The starting design is a 120-residue nanobody against a DUF302 domain-containing protein from Enterobacterales. All structures and binding effects are computed estimates that await experimental confirmation.

Target: MIKYESQYNYAQTRENLVNAVKEHQLVLFGEFDHAKAAENVNLRMPPTTVLVFGNPSVGTPLMLNQPDLALDLPFHVLIREQSGEKVIVAYKPASSLLQGGLDEASVQKLEKLEKLVRKVIDE

Starting design: EVQLVESGGGLVQAGGSLRLSCAASGFTFSEMIMDWYRQAPGKQRVVVASIYPRGGANYSNSVKGRFTISRDNAKNTVYLQMNSLKPEDTAVYYCAARSLRVDLPGSQYWGQGTQVTVSS

Co-folded model of the target and the binder:
Amino acid sequence: MIKYESQYNYAQTRENLVNAVKEHQLVLFGEFDHAKAAENVNLRMPPTTVLVFGNPSVGTPLMLNQPDLALDLPFHVLIREQSGEKVIVAYKPASSLLQGGLDEASVQKLEKLEKLVRKVIDE
Amino acid sequence: EVQLVESGGGLVQAGGSLRLSCAASGFTFSEMIMDWYRQAPGKQRVVVASIYPRGGANYSNSVKGRFTISRDNAKNTVYLQMNSLKPEDTAVYYCAARSLRVDLPGSQYWGQGTQVTVSS
């Protein structure tokens, strides 16, 4: 798992990533706000969310060739607040899919989304 | 071998200014977060400013508006411009470097410090 420290607070880090997804004409498939879900059952946790985004034009051919990739796609990015307001941005690298039989050229296409994460954690 | 060497400390009257420098070697400077810490007599070492690889900066409340951190990636050097100095700023100032990647087994590297004394 790759983890970065963000320069920005939690809300700004999340907003920067959402805006970058839109700016690069990617699809935001969903968001799993774990801290909000915890509140709905009267539990507390630090701010924690998962953004799920990608490009269907890239992902669809991959899944047609290897249908079980649908479990691992699209790209998932964790944003969470650690103690003292430090913000962590983390993801599983696309290179981890090589062991599942995804070829290097396909991994490189997916790795382009990882560069987006590196960009938004600092200016 | 990683080296961080601070310079520019000294004695200054309250209201004055100093500029600290930290020359770095032995790592890829342009990819590191650079910090300035200070340790006052009898106190714990605390961060006062941080600068990220693309130049964004964070400051502690005690120095915000008076201190400016900057970096020159071509010279592998980080600076701390210290204005409107107060006796409370008297401390040893340390340069530090740490990775933006927090998943790696990481070292935080330290300089040996430079003394700043602000007289009333």

Numbering is sequential along each chain, without an antibody scheme. CDR3 lies along a target strand, where binder Leu100 and Val102 form backbone hydrogen bonds with target Glu5 and Lys3, and binder Arg101 and Asp103 rest against target Ile2. Target Glu5 also takes a salt bridge from binder Arg98 and a hydrogen bond from Tyr52 of CDR2. Each mutant is made from, and compared with, the best design so far, called the template.

## Arg98 to His

Arg98 to His is predicted to be a large regression from the starting design. Arginine forms a salt bridge with target Glu5, whereas the mutant cannot be placed reliably on the target. Histidine, shorter and mostly neutral, probably cannot sustain that pairing.

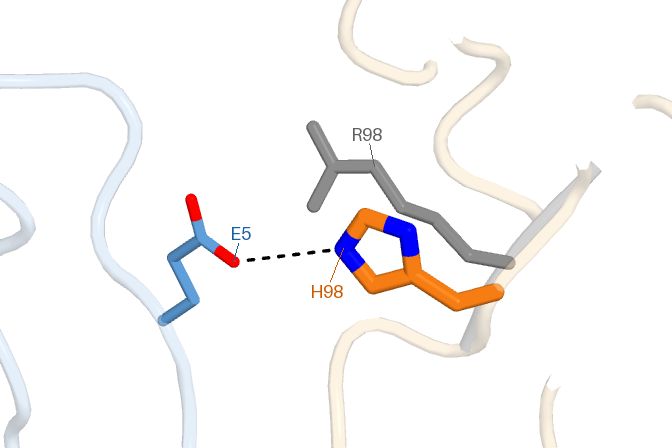
Arg98 to His beside target Glu5, with the old side chain gray, the new one orange and the target blue. Here and below, any dashes link polar atoms that lie close in one sampled model; the description keeps to bonds found in a majority of the models.

## Arg54 to Val, Gly56 to Arg, Val102 to Ile

Together, Arg54 to Val, Gly56 to Arg and Val102 to Ile boost predicted affinity, and this mutant becomes the template. Position 54 leaves target Asp122, Glu123 and the like-charged Arg118 for target Gln7 and Tyr8. Where glycine made little contact, Arg56 hydrogen-bonds to the target Gln7 backbone and lies against Tyr8. Ile102 adds contact with target Tyr4, while binder Leu100 trades target Tyr4 and Ile121 for Gln7. Less repulsion and new packing may both help, but no mutation is isolated.

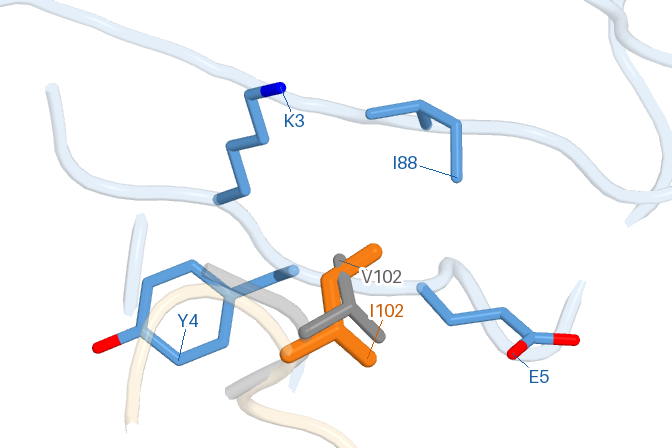
Val102 to Ile with target Lys3, Tyr4, Glu5 and Ile88.

## Arg56 to Leu

With Arg56 to Leu, modelled binding gets worse. Leucine still meets target Tyr8 but loses the hydrogen bond to the target Gln7 backbone, suggesting that arginine's polar tip matters here.

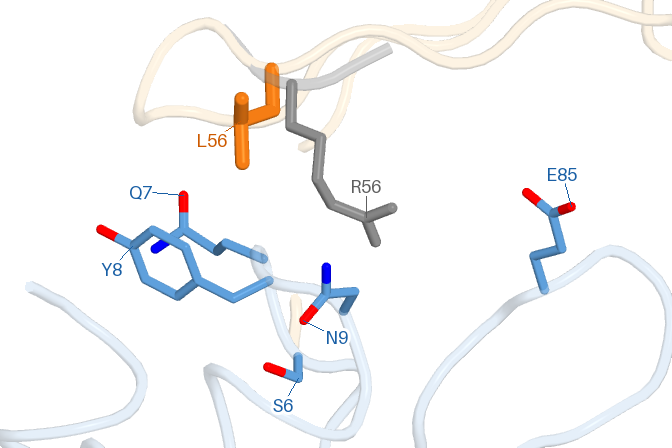
Arg56 to Leu near target Gln7, Tyr8 and Asn9.

## Arg98 to Asn, Asp103 to Glu

For Arg98 to Asn with Asp103 to Glu, predicted affinity is greatly worsened. In the template, Arg98 pairs with target Glu5, and Asp103 touches target Ile2 and hydrogen-bonds to the Lys3 backbone. The mutant yields no dependable complex. Loss of the salt bridge is again a plausible cause, though the longer Glu103 may contribute.

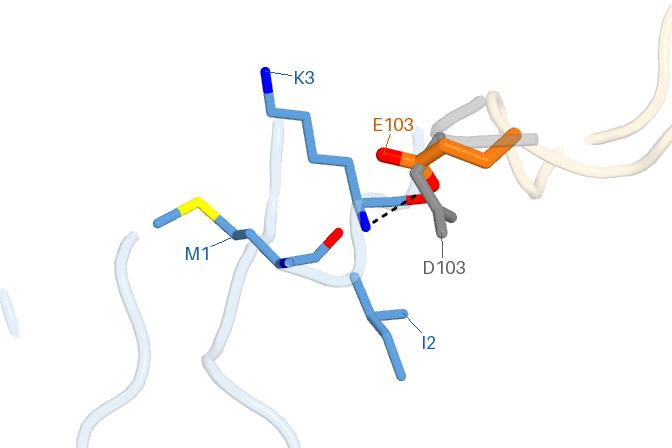
Asp103 to Glu with target Met1, Ile2 and Lys3.

## Asn58 to Leu

Asn58 to Leu is a large predicted improvement on the template and is carried forward. The template's asparagine only grazes target Gly84 and Glu85, whereas leucine packs against target Glu85 and Lys86. Binder Arg56 also gains hydrogen bonds to the backbones of target Tyr8 and Glu85. Leucine probably suits the nonpolar stems of the two charged side chains and may help seat CDR2.

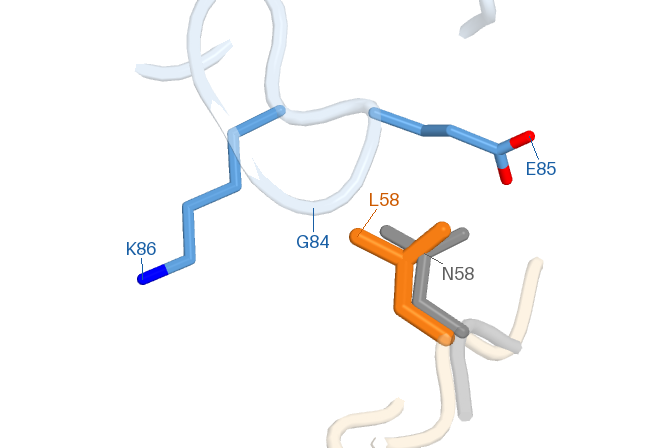
Asn58 to Leu with target Gly84, Glu85 and Lys86.

## Val54 to His, Leu100 to Trp, Arg101 to Asp

The Val54 to His, Leu100 to Trp and Arg101 to Asp mutations severely compromise predicted affinity. In the template, Val54 and Leu100 touch target Gln7, and Arg101 covers target Ile2 and Tyr4. The mutant has no convincing placement, so crowding by the rings and lost packing at the short aspartate remain conjectures.

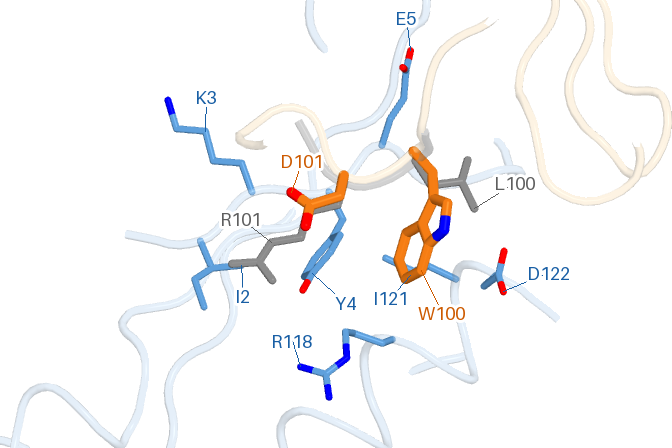
Leu100 to Trp and Arg101 to Asp near target Ile2, Tyr4, Glu5 and Ile121.

## Tyr52 to Arg, Pro53 to His, Leu100 to Tyr

When it comes to Tyr52 to Arg, Pro53 to His and Leu100 to Tyr, computed binding gets much worse. All three original residues contact target Gln7, and Tyr52 and Leu100 hydrogen-bond to target Glu5. The mutant's position is too uncertain to assign contacts. An aromatic residue at 100 again accompanies a loss, but its own effect is unresolved.

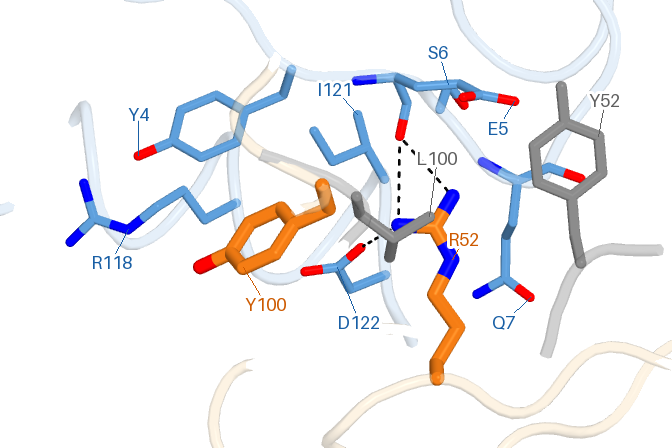
Leu100 to Tyr and Tyr52 to Arg near target Tyr4, Glu5 and Gln7.

## Pro53 to Leu, Ile102 to Leu

After Pro53 to Leu and Ile102 to Leu, expected affinity is sharply reduced. Leu53 still meets target Gln7 and adds a backbone hydrogen bond, while Leu102 keeps target Lys3 and Tyr4 and adds Glu5. Elsewhere, binder Leu58 and Asp103 lose their packing against target Lys86 and Lys3, respectively. These modest changes do not fully explain so large a drop.

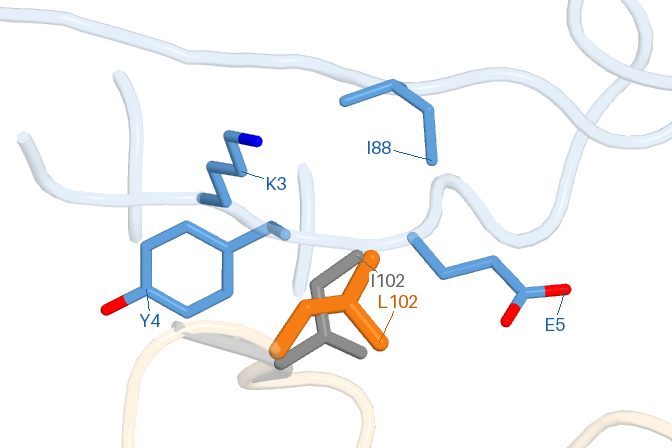
Ile102 to Leu with target Lys3, Tyr4, Glu5 and Ile88.

## Glu31 to Lys

Glu31 to Lys gives essentially no predicted change, and the template is retained. Neither side chain at this CDR1 position makes lasting contact with the target, which may explain why charge reversal is tolerated.

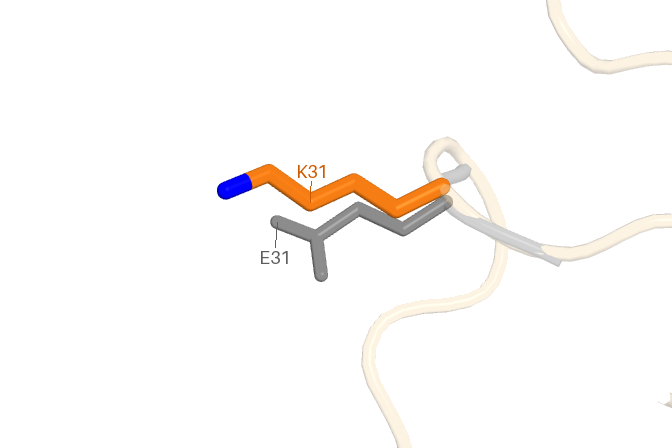
Glu31 to Lys, with no target residue near enough to draw.

## Ile33 to Val, Leu58 to Tyr, Arg98 to Glu

Combining Ile33 to Val, Leu58 to Tyr and Arg98 to Glu heavily compromises modelled affinity. The binder sits differently: positions 33 and 98 lose target Glu5, Glu98 pairs with target Lys119, and position 58 moves from target Glu85 and Lys86 to Lys119 and Val120. Repulsion between Glu98 and target Glu5 could drive this shift.

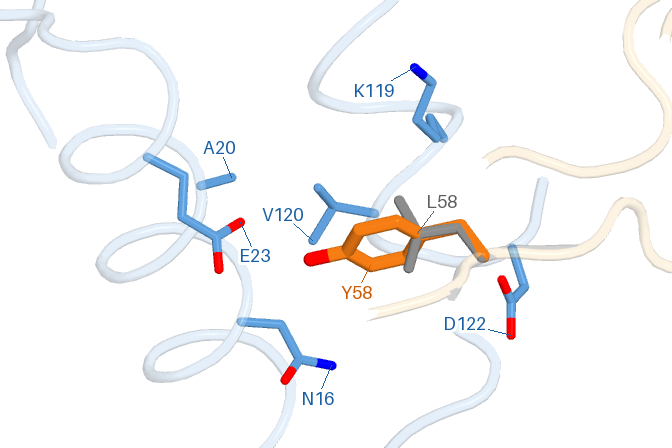
Leu58 to Tyr near target Lys119 and Val120, with the old binder laid onto the new pose.

## Leu58 to Phe, Leu100 to Lys

With Leu58 to Phe and Leu100 to Lys, predicted binding gets far worse. Lys100 keeps the backbone bond to target Glu5 and gains a salt bridge with target Asp122. However, Phe58 loses target Lys86, and binder Ile102 loses target Tyr4. The new charge pair apparently cannot make up for the altered packing.

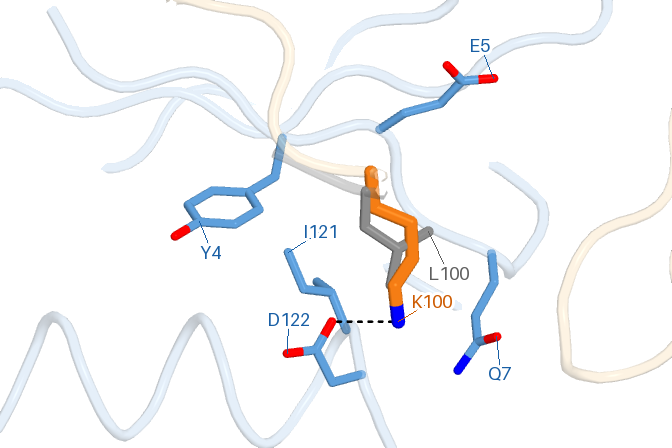
Leu100 to Lys near target Glu5, Gln7 and Asp122.

## Met32 to Phe, Val54 to Lys, Leu58 to Tyr

For Met32 to Phe, Val54 to Lys and Leu58 to Tyr, computed affinity is greatly worsened. Position 32 stays off the interface, and Lys54 exchanges target Tyr8 for Glu123. Tyr58 hydrogen-bonds to the target Glu85 backbone but, like phenylalanine, misses Lys86. A ring may fit here less well than leucine, although the other mutations could share responsibility.

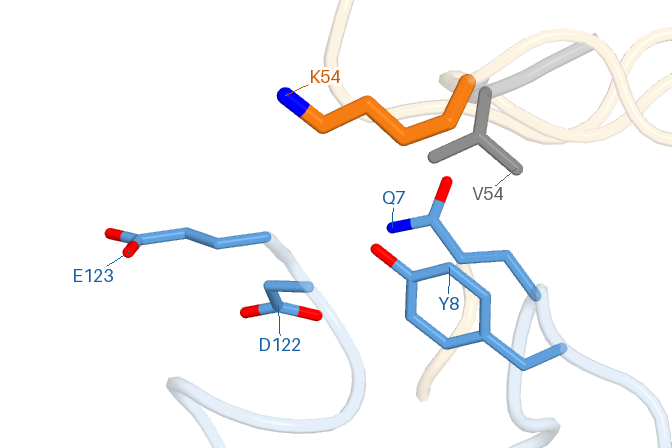
Val54 to Lys with target Gln7, Tyr8, Asp122 and Glu123.

## Tyr52 to Gln

Tyr52 to Gln is a predicted regression from the template. Glutamine preserves the hydrogen bond to target Glu5 and the contact with Gln7, but no longer packs against Glu5. Binder Arg56 also loses its bond to the target Tyr8 backbone. The tyrosine ring therefore seems to supply support that a hydrogen bond alone cannot.

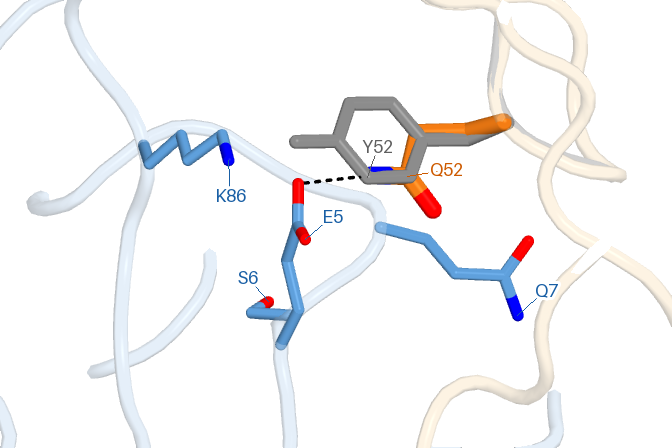
Tyr52 to Gln with target Glu5, Ser6, Gln7 and Lys86.

## Glu31 to Lys, Ser99 to Pro

The Glu31 to Lys and Ser99 to Pro mutations boost predicted affinity, and both enter the template. Neither position steadily touches the target before or after, so contacts do not explain the gain. Because Lys31 alone is neutral, the result points to proline, by itself or together with lysine. It may stiffen CDR3 between binder Arg98 and Leu100, which both engage target Glu5.

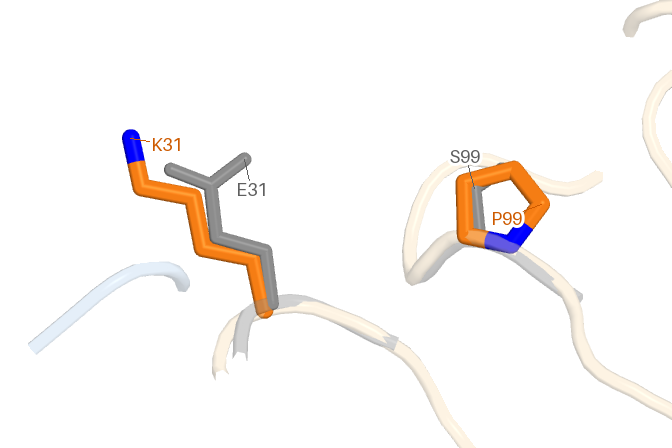
Glu31 to Lys and Ser99 to Pro, with no target residue near enough to draw.

## Tyr52 to Asn

With Tyr52 to Asn, modelled binding gets worse. Asparagine stays against target Gln7 and hydrogen-bonds to its backbone, but gives up target Glu5, probably for lack of reach. Binder Arg56 again loses its bond to target Tyr8.

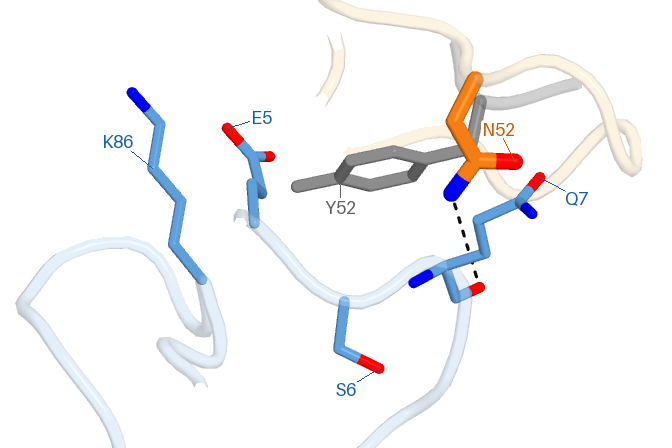
Tyr52 to Asn with target Glu5, Ser6, Gln7 and Lys86.

## Pro53 to His, Val54 to Lys

After Pro53 to His and Val54 to Lys, predicted affinity is lower. His53 adds hydrogen bonds to target Asp122, but position 54 loses target Tyr8 and its backbone bond to target Gln7. Binder Leu100 also shifts from target Gln7 to Asp122. The contacts gained on the helix appear not to repay those lost on the loop.

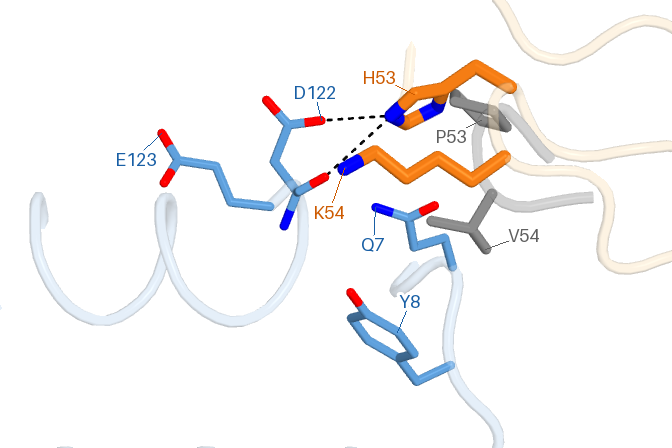
Val54 to Lys and Pro53 to His with target Gln7, Tyr8, Asp122 and Glu123.

## The resulting design and the target's preferences

The best design carries Glu31 to Lys, Arg54 to Val, Gly56 to Arg, Asn58 to Leu, Ser99 to Pro and Val102 to Ile. It is predicted to bind far better than the starting design, through a confidently modelled interface.

Final design: EVQLVESGGGLVQAGGSLRLSCAASGFTFSKMIMDWYRQAPGKQRVVVASIYPVGRALYSNSVKGRFTISRDNAKNTVYLQMNSLKPEDTAVYYCAARPLRIDLPGSQYWGQGTQVTVSS

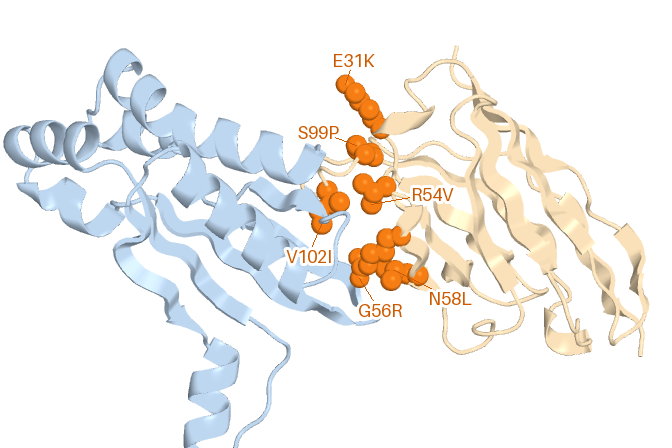
The final complex, with the target pale blue, the binder pale orange and side chains that differ from the start as orange spheres.

The predictions favor a binder that pairs its CDR3 backbone with target Lys3 and Glu5 and surrounds the Glu5 side chain. That calls for a long, positive arginine at binder position 98 and a tyrosine at 52 that both packs and hydrogen-bonds, with Ile33 alongside. Binder Leu100, Arg101, Ile102 and Asp103 line the strand, possibly steadied by Pro99. In CDR2, the favored residues are compact Pro53 and Val54 against the target's Gln7–Tyr8 loop, Arg56 donating hydrogen bonds to the target backbone, and aliphatic Leu58 against target Glu85 and Lys86.

The predictions disfavor removing the positive charge at binder position 98, shrinking Tyr52 or replacing Arg56 with leucine. Aromatic residues at 58 or 100, larger residues at 53 or 54, and new contacts with target Asp122 at the expense of existing packing also fare poorly, though that evidence comes only from combined mutations.